Exploring a nanobody interface with pyridoxal phosphate homeostasis protein

The target is pyridoxal phosphate homeostasis protein: MSIQSTYREIRKTVPADVDILLACKTRTPEEVLAAIDAGATDLGHNYVQEAESMAAALGERSGAVRWHMIGPLQKNKINKALRLFDVIQTVHSFKQAQEIQKRAEAVGKHLTVYIEVNIGEESAKSGVPPEQEVLEKLAREISGLKNLRLEGLMTMGPFYDDPEAIRPYFRKTRQIFDHIRSLKVPGLDLTVLSMGMSDSYRVAIEEGSTMIRLGTIVFGPRQT

The starting nanobody is: QVQLQESGGGLVQPGGSLRLSCAASGFTLSHYRMYWVRQAPEKGLEWVSVIKDGGFGIYYADSVKGRFTVSRDNAKNTLYLQMNSLKPEDAAQYYCAKGGPGRNALVFDVRGQGTQVTVSS

Here is the predicted structure of the unmutated complex.
Amino acid sequence: MSIQSTYREIRKTVPADVDILLACKTRTPEEVLAAIDAGATDLGHNYVQEAESMAAALGERSGAVRWHMIGPLQKNKINKALRLFDVIQTVHSFKQAQEIQKRAEAVGKHLTVYIEVNIGEESAKSGVPPEQEVLEKLAREISGLKNLRLEGLMTMGPFYDDPEAIRPYFRKTRQIFDHIRSLKVPGLDLTVLSMGMSDSYRVAIEEGSTMIRLGTIVFGPRQT
Amino acid sequence: QVQLQESGGGLVQPGGSLRLSCAASGFTLSHYRMYWVRQAPEKGLEWVSVIKDGGFGIYYADSVKGRFTVSRDNAKNTLYLQMNSLKPEDAAQYYCAKGGPGRNALVFDVRGQGTQVTVSS
Repeated sequence: MSIQSTYREIRKTVPADVDILLACKTRTPEEVLAAIDAGATDLGHNYVQEAESMAAALGERSGAVRWHMIGPLQKNKINKALRLFDVIQTVHSFKQAQEIQKRAEAVGKHLTVYIEVNIGEESAKSGVPPEQEVLEKLAREISGLKNLRLEGLMTMGPFYDDPEAIRPYFRKTRQIFDHIRSLKVPGLDLTVLSMGMSDSYRVAIEEGSTMIRLGTIVFGPRQT
Repeated sequence: QVQLQESGGGLVQPGGSLRLSCAASGFTLSHYRMYWVRQAPEKGLEWVSVIKDGGFGIYYADSVKGRFTVSRDNAKNTLYLQMNSLKPEDAAQYYCAKGGPGRNALVFDVRGQGTQVTVSS
């Protein structure tokens, strides 16, 4: 099946109120254009330079989609990221948020951020510990930054072959999301829960994901 | 309360021009991606143009590039769409919209009621 047909079939089965982000790491502009032609609205990139190259290759079509940074964002890449990305999904500390705020303010940029949650508590992975008090404090701190709109949480979840094994982690992430929303903090309105990937998105949707991140199921296997 | 109000539509002959306005209230327009989208009878919403926050990009659909120009006036908190060399296929209800599309349809945080553009001889 073509990329276009595959995307359309998946879009039909995913609830209309769940966003589909396409993970574009290692994909060609032709593959990405096919997905845009089929109705894709959100692209995710792990690396700033790859995203810049993709946006240049897409030309005017780069305006048809929102650009998401879904990989770690190093301090020295922030200025370049601000020129392209609409959303940074990988904020993991107030210090990092302040570094982004400072640079955004200097150029008059306003953008959306999500906090990345290390829901599996794996010490080698990025993200904030999955503790309500920690995440609440961080959310309140980020909500005070004028150029950043904290609109969501993101998690990768731990890797398991069986997507049902991931379910408790998605459930916990949703509970934290709901808790922070229930606080009714002025200026803080979480509306996005970014969780679920090619092998786990059905479980993630069942557990309340509002954005899934698909790559291989749409584009096929990556070439090494 | 966040609101958008479009105006400036009307009847024009092929080759003519119109300027659409979108007055925003309840938010600072320049802080967000702002779109012009349109809907012709029996069709879904079609993306026409976007102006990114802070002036970090202006993009047009291929069907209108070179003929349409989006701009904004920050002092008036108003978005504009200058439409030149209008064609019958440009006839549609035109909407401005706030925020990024997030779903398979052009589902936006807020859009107005729209303004009708009719192109006929």

The site on the target includes a helical stretch around Glu60, Gly63 and Ala64, an acidic loop residue, Asp86, and a largely basic patch formed by Arg83, Val107, Lys109, His110 and Arg149. The binder's CDR1 and CDR2 loops cover these with help from its framework, while CDR3 reaches toward target Asp17 and Asp19. Residues are numbered sequentially along each chain, without an antibody numbering scheme.

All structures and outcomes here come from computation rather than measurement. Each trial makes one replacement in the reference, the best design so far, which is initially the starting nanobody.

Does G100N strengthen or weaken the complex with the target?

Result: It is predicted to do neither, and the reference stays. Binder Gly100, in CDR3, only grazes target Arg66, and asparagine does the same. Its amide could form hydrogen bonds but finds no steady partner on the target.

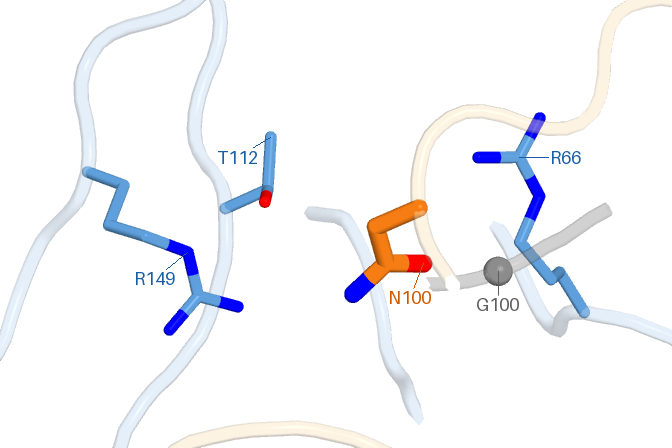
G100N, with the old residue in gray, the new side chain in orange, and target Arg66, Thr112 and Arg149 in blue. Each close-up shows one of several predicted models, with close polar atoms joined by dashes; the discussion ignores those that don't recur across predictions.

Is it correct to say that the F56I variant outperforms the reference in binding the target?

Result: No, it is predicted to underperform. Binder Phe56, in CDR2, rests against target Arg83, Val107 and Lys109. Isoleucine keeps the arginine and lysine contacts but loses the valine, suggesting that a shorter, branched side chain cannot span the patch as the ring does.

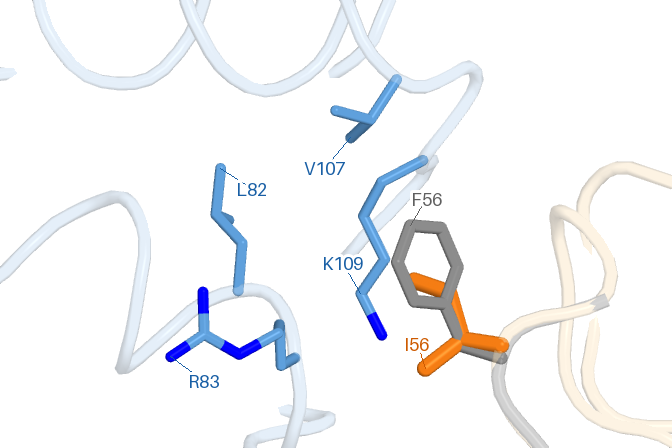
F56I beside target Leu82, Arg83, Val107 and Lys109.

True or false: K52E makes the nanobody a weaker binder of the target.

Result: True, its predicted binding is far weaker. Binder Lys52, in CDR2, forms a salt bridge with target Asp86 and a hydrogen bond to the backbone of Leu84. With glutamate, no reliable binding arrangement emerges. Placing a negative charge beside Asp86 is a plausible cause.

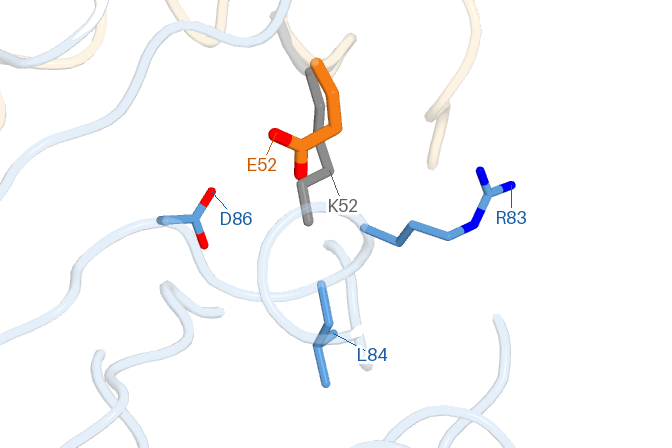
K52E laid onto the reference pose, with target Arg83, Leu84 and Asp86.

How does the R103K variant compare with the reference in its affinity for the target?

Result: Its predicted affinity matches the reference closely, and Arg103 stays. This CDR3 residue lies against target Asp17 and makes a backbone hydrogen bond with Asp19. Lysine preserves the bond and the positive charge while giving up the Asp17 contact, which appears to matter little.

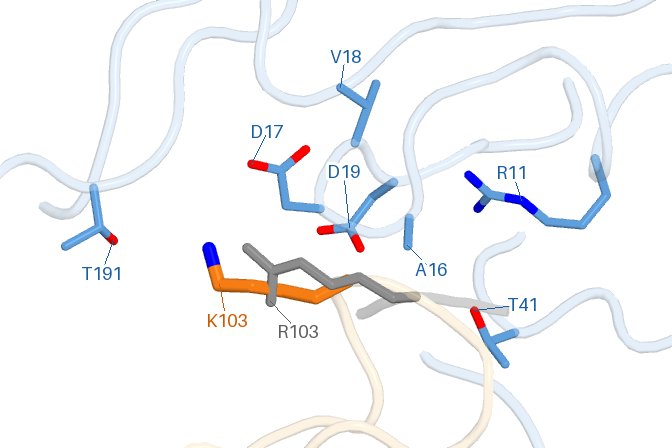
R103K near target Ala16, Asp17, Val18 and Asp19.

Does H31F strengthen or weaken the complex?

Result: It greatly weakens the modelled complex. Binder His31, in CDR1, sits against target His110 and makes a backbone hydrogen bond with Arg149. The phenylalanine variant cannot be placed on the target with confidence. A larger ring with no polar atoms may be a poor match for this polar spot.

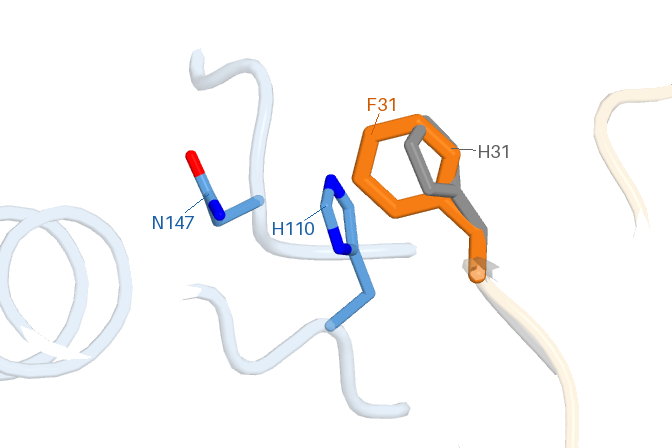
H31F overlaid on the reference pose, with target His110 and Asn147.

Is it correct to say that the Y32Q variant outperforms the reference?

Result: No, it underperforms in predicted binding. Binder Tyr32, in CDR1, leans on target Arg149, whereas glutamine hardly reaches it. Aromatic rings pair well with arginine's flat, charged end, so losing that surface probably explains the decline. A new contact between binder Arg103 and target Asp19 does not make up for it.

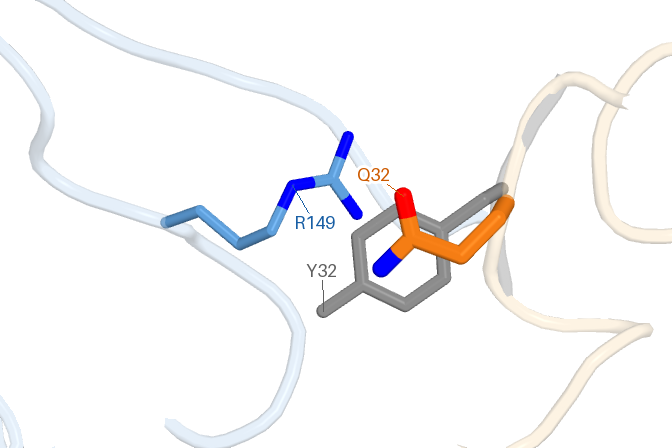
Y32Q beside target Arg149.

True or false: Y59R makes the nanobody a weaker binder.

Result: True, it is predicted to become much weaker. Binder Tyr59, in CDR2, covers target Glu60 and Gly63, where glycine's lack of a side chain lets a ring approach the helix closely. Arginine could in principle pair with Glu60, yet the variant has no dependable pose. The ring's fit seems to count for more than an opposite charge.

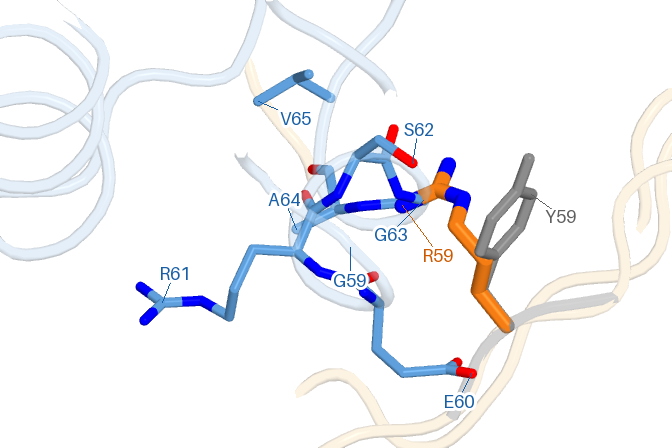
Y59R laid onto the reference pose, with the target stretch from Gly59 to Val65.

How does the K52W variant compare with the reference in affinity?

Result: It falls far short in the prediction. Tryptophan removes the amine that binder Lys52 offers to target Leu84 and Asp86, and the modelled complex becomes uncertain. Its bulk may also crowd the interface. Together with K52E, this suggests that a slender, positive side chain suits the position better than an acid or a large ring.

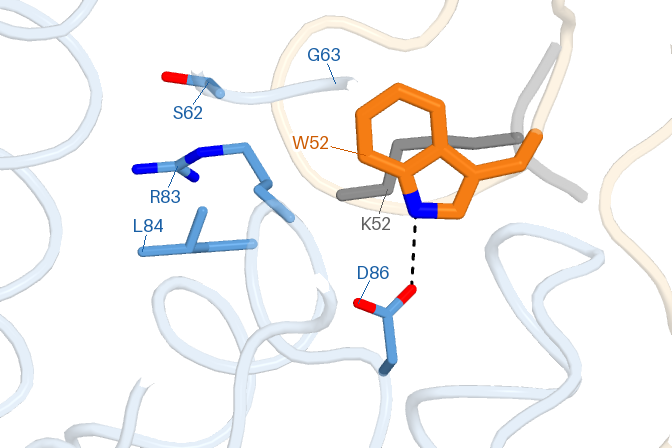
K52W among target Gly63, Arg83, Leu84 and Asp86.

Does H31D strengthen or weaken the complex with the target?

Result: It does neither in the prediction, so His31 stays. Aspartate keeps the contact with target His110 and adds a hydrogen bond to it, but loses the backbone bond with Arg149.

The pose also shifts. Binder Tyr59 gains contact with target Ser62, and binder Leu106 with target Thr41 and Ala64. Meanwhile, binder Tyr32 leaves target Arg149, binder Trp47 leaves target Ala64, and binder Asp53 loses its salt bridge to target Lys109. These changes apparently cancel, and position 31 seems to tolerate a small polar residue much better than phenylalanine.

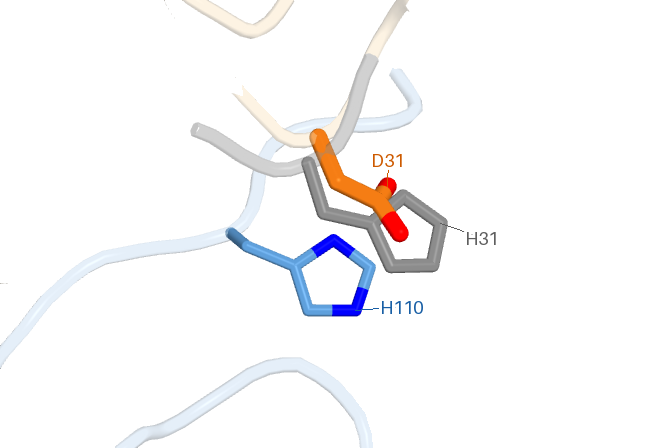
H31D beside target His110.

Is it correct to say that the G102A variant outperforms the reference in binding the target?

Result: Yes, it is predicted to bind better and becomes the new reference. Binder Gly102, in CDR3, brushes target Asp19, Asp42 and Arg66, while alanine brushes just Asp19 and Arg66. These contacts do not explain the gain. Alanine allows fewer backbone shapes than glycine, so it may steady the loop.

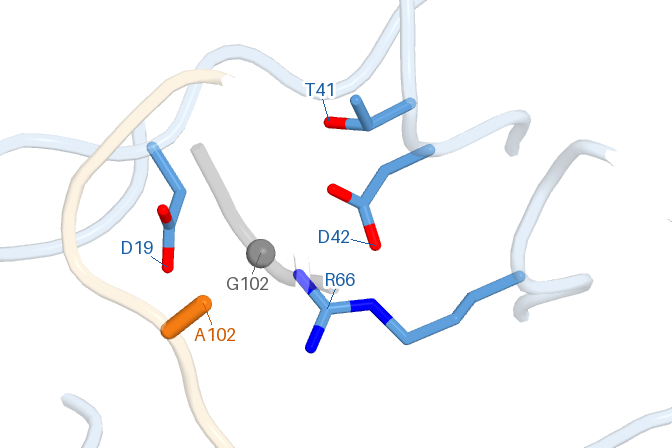
G102A near target Asp19, Thr41, Asp42 and Arg66.

True or false: F56M makes the nanobody, now carrying Ala102, a weaker binder.

Result: True, its computed binding weakens. Like isoleucine, methionine at binder position 56 touches target Arg83 and Lys109 but misses Val107. Both replacements are hydrophobic, and methionine is long and flexible, so the missing ingredient is probably phenylalanine's broad, flat face.

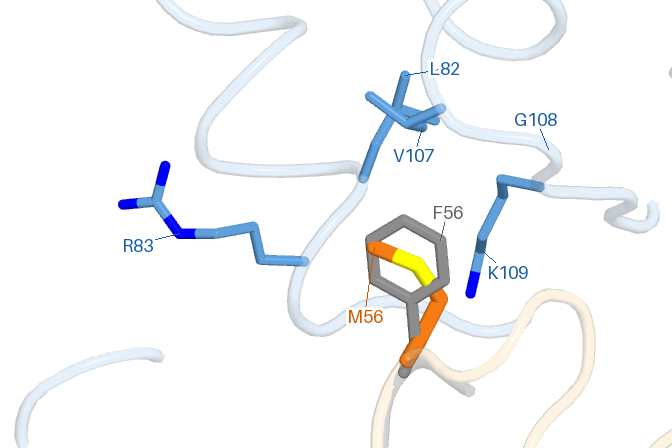
F56M beside target Arg83, Val107, Gly108 and Lys109.

How does the R33K variant compare with the reference in its affinity for the target?

Result: It outperforms the reference in predicted affinity, and Lys33 is carried forward alongside Ala102. Binder Arg33, in CDR1, presses against target Asp86, forms a salt bridge with it, and donates hydrogen bonds to the backbones of Gly63 and Val65. Lysine keeps all of this except the Gly63 bond, while binder Lys52 loses its own salt bridge to Asp86.

These losses do not account for an improvement. Perhaps lysine's smaller charged tip fits more comfortably between target Val65 and Asp86.

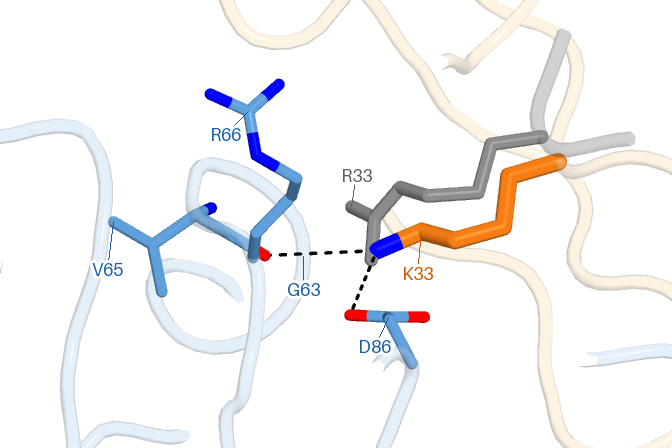
R33K among target Gly63, Val65, Arg66 and Asp86.

Does A102G strengthen or weaken the complex with Lys33 in place?

Result: It weakens the modelled complex, so Ala102 stays. In the current reference, this alanine sits against target Asp19, whereas glycine only skims Asp19 and Arg66. Further along CDR3, backbone hydrogen bonds disappear between binder Ala105 and target Asp19 and between binder Leu106 and target Arg66. Binder Val107 also leaves target Thr41. These wider losses support the idea that alanine helps organize the loop.

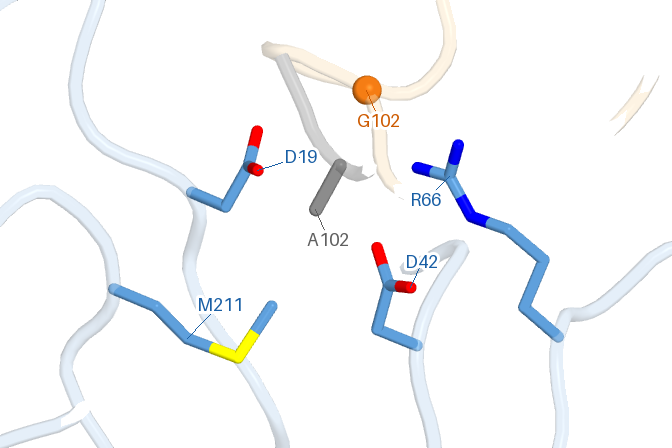
A102G near target Asp19, Asp42, Arg66 and Met211.

Is it correct to say that the G100I variant outperforms the reference?

Result: No, it is expected to bind less well. Binder Gly100 lightly touches target Arg66, while isoleucine makes no lasting target contact. Target Asp19 also loses its contact with binder Ala102 and its backbone hydrogen bonds with binder Asn104 and Ala105. Since asparagine is tolerated here in the starting design, glycine may not be essential. Isoleucine's branching close to the backbone could be what disturbs the loop.

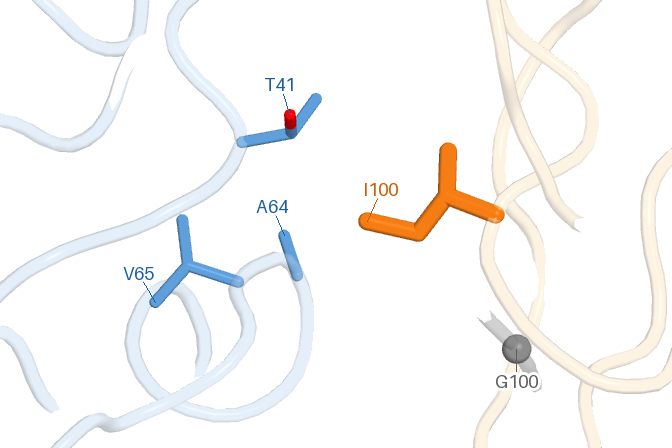
G100I with the reference binder laid onto the new pose, near target Thr41, Ala64 and Val65.

True or false: Y59R weakens binding when the nanobody carries Lys33 and Ala102.

Result: True, predicted binding is again far weaker. Binder Tyr59 still lies over target Glu60 and Gly63 in the reference, and arginine again leaves no trustworthy pose. Seeing this in both backgrounds suggests a local preference for the ring.

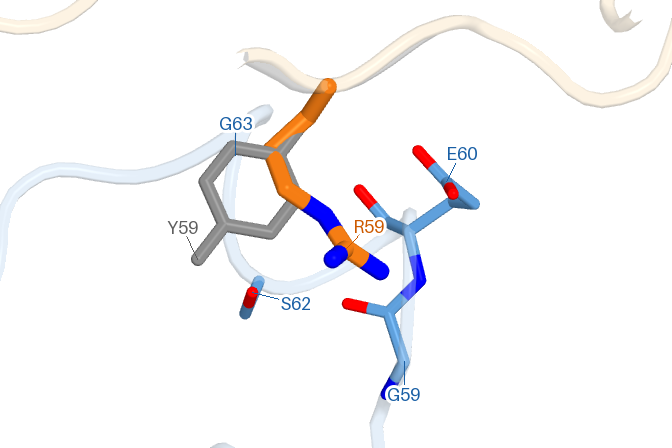
Y59R overlaid on the reference pose, with target Gly59, Glu60, Ser62 and Gly63.

The best design overall is R33K/G102A, which has a confidently modelled interface and is predicted to bind far better than the starting nanobody. Its sequence is: QVQLQESGGGLVQPGGSLRLSCAASGFTLSHYKMYWVRQAPEKGLEWVSVIKDGGFGIYYADSVKGRFTVSRDNAKNTLYLQMNSLKPEDAAQYYCAKGGPARNALVFDVRGQGTQVTVSS

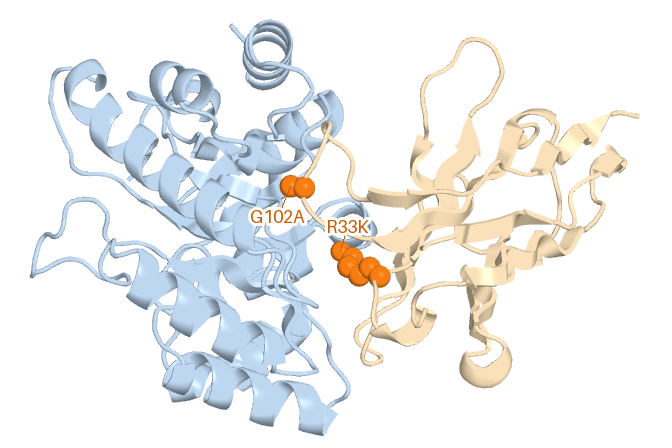
The whole final complex, with the target in pale blue, the binder in pale orange, and the Lys33 and Ala102 side chains as orange spheres.

For this target, the predictions favor aromatic rings at binder positions 32, 56 and 59: tyrosine against target Arg149, phenylalanine across Arg83, Val107 and Lys109, and tyrosine over Glu60 and Gly63. Facing target Asp86, they prefer lysine to arginine at binder position 33. Beside target His110, position 31 accepts histidine or aspartate. Salt bridges from binder Asp53 to target Lys109 and from binder Lys65 to target Glu60 also persist, though no trial replaces those residues.

In CDR3, the predictions favor alanine at position 102, in a loop that meets target Asp19 and Arg66 largely through backbone hydrogen bonds. Position 103 tolerates arginine or lysine, and position 100 glycine or asparagine, at least in the starting design.

The predictions argue against isoleucine at 100, phenylalanine at 31, and the nonaromatic replacements tried at 32, 56 and 59. They also favor keeping lysine at 52: although its salt bridge is absent from the best design, glutamate and tryptophan there each sharply reduce the starting nanobody's predicted binding.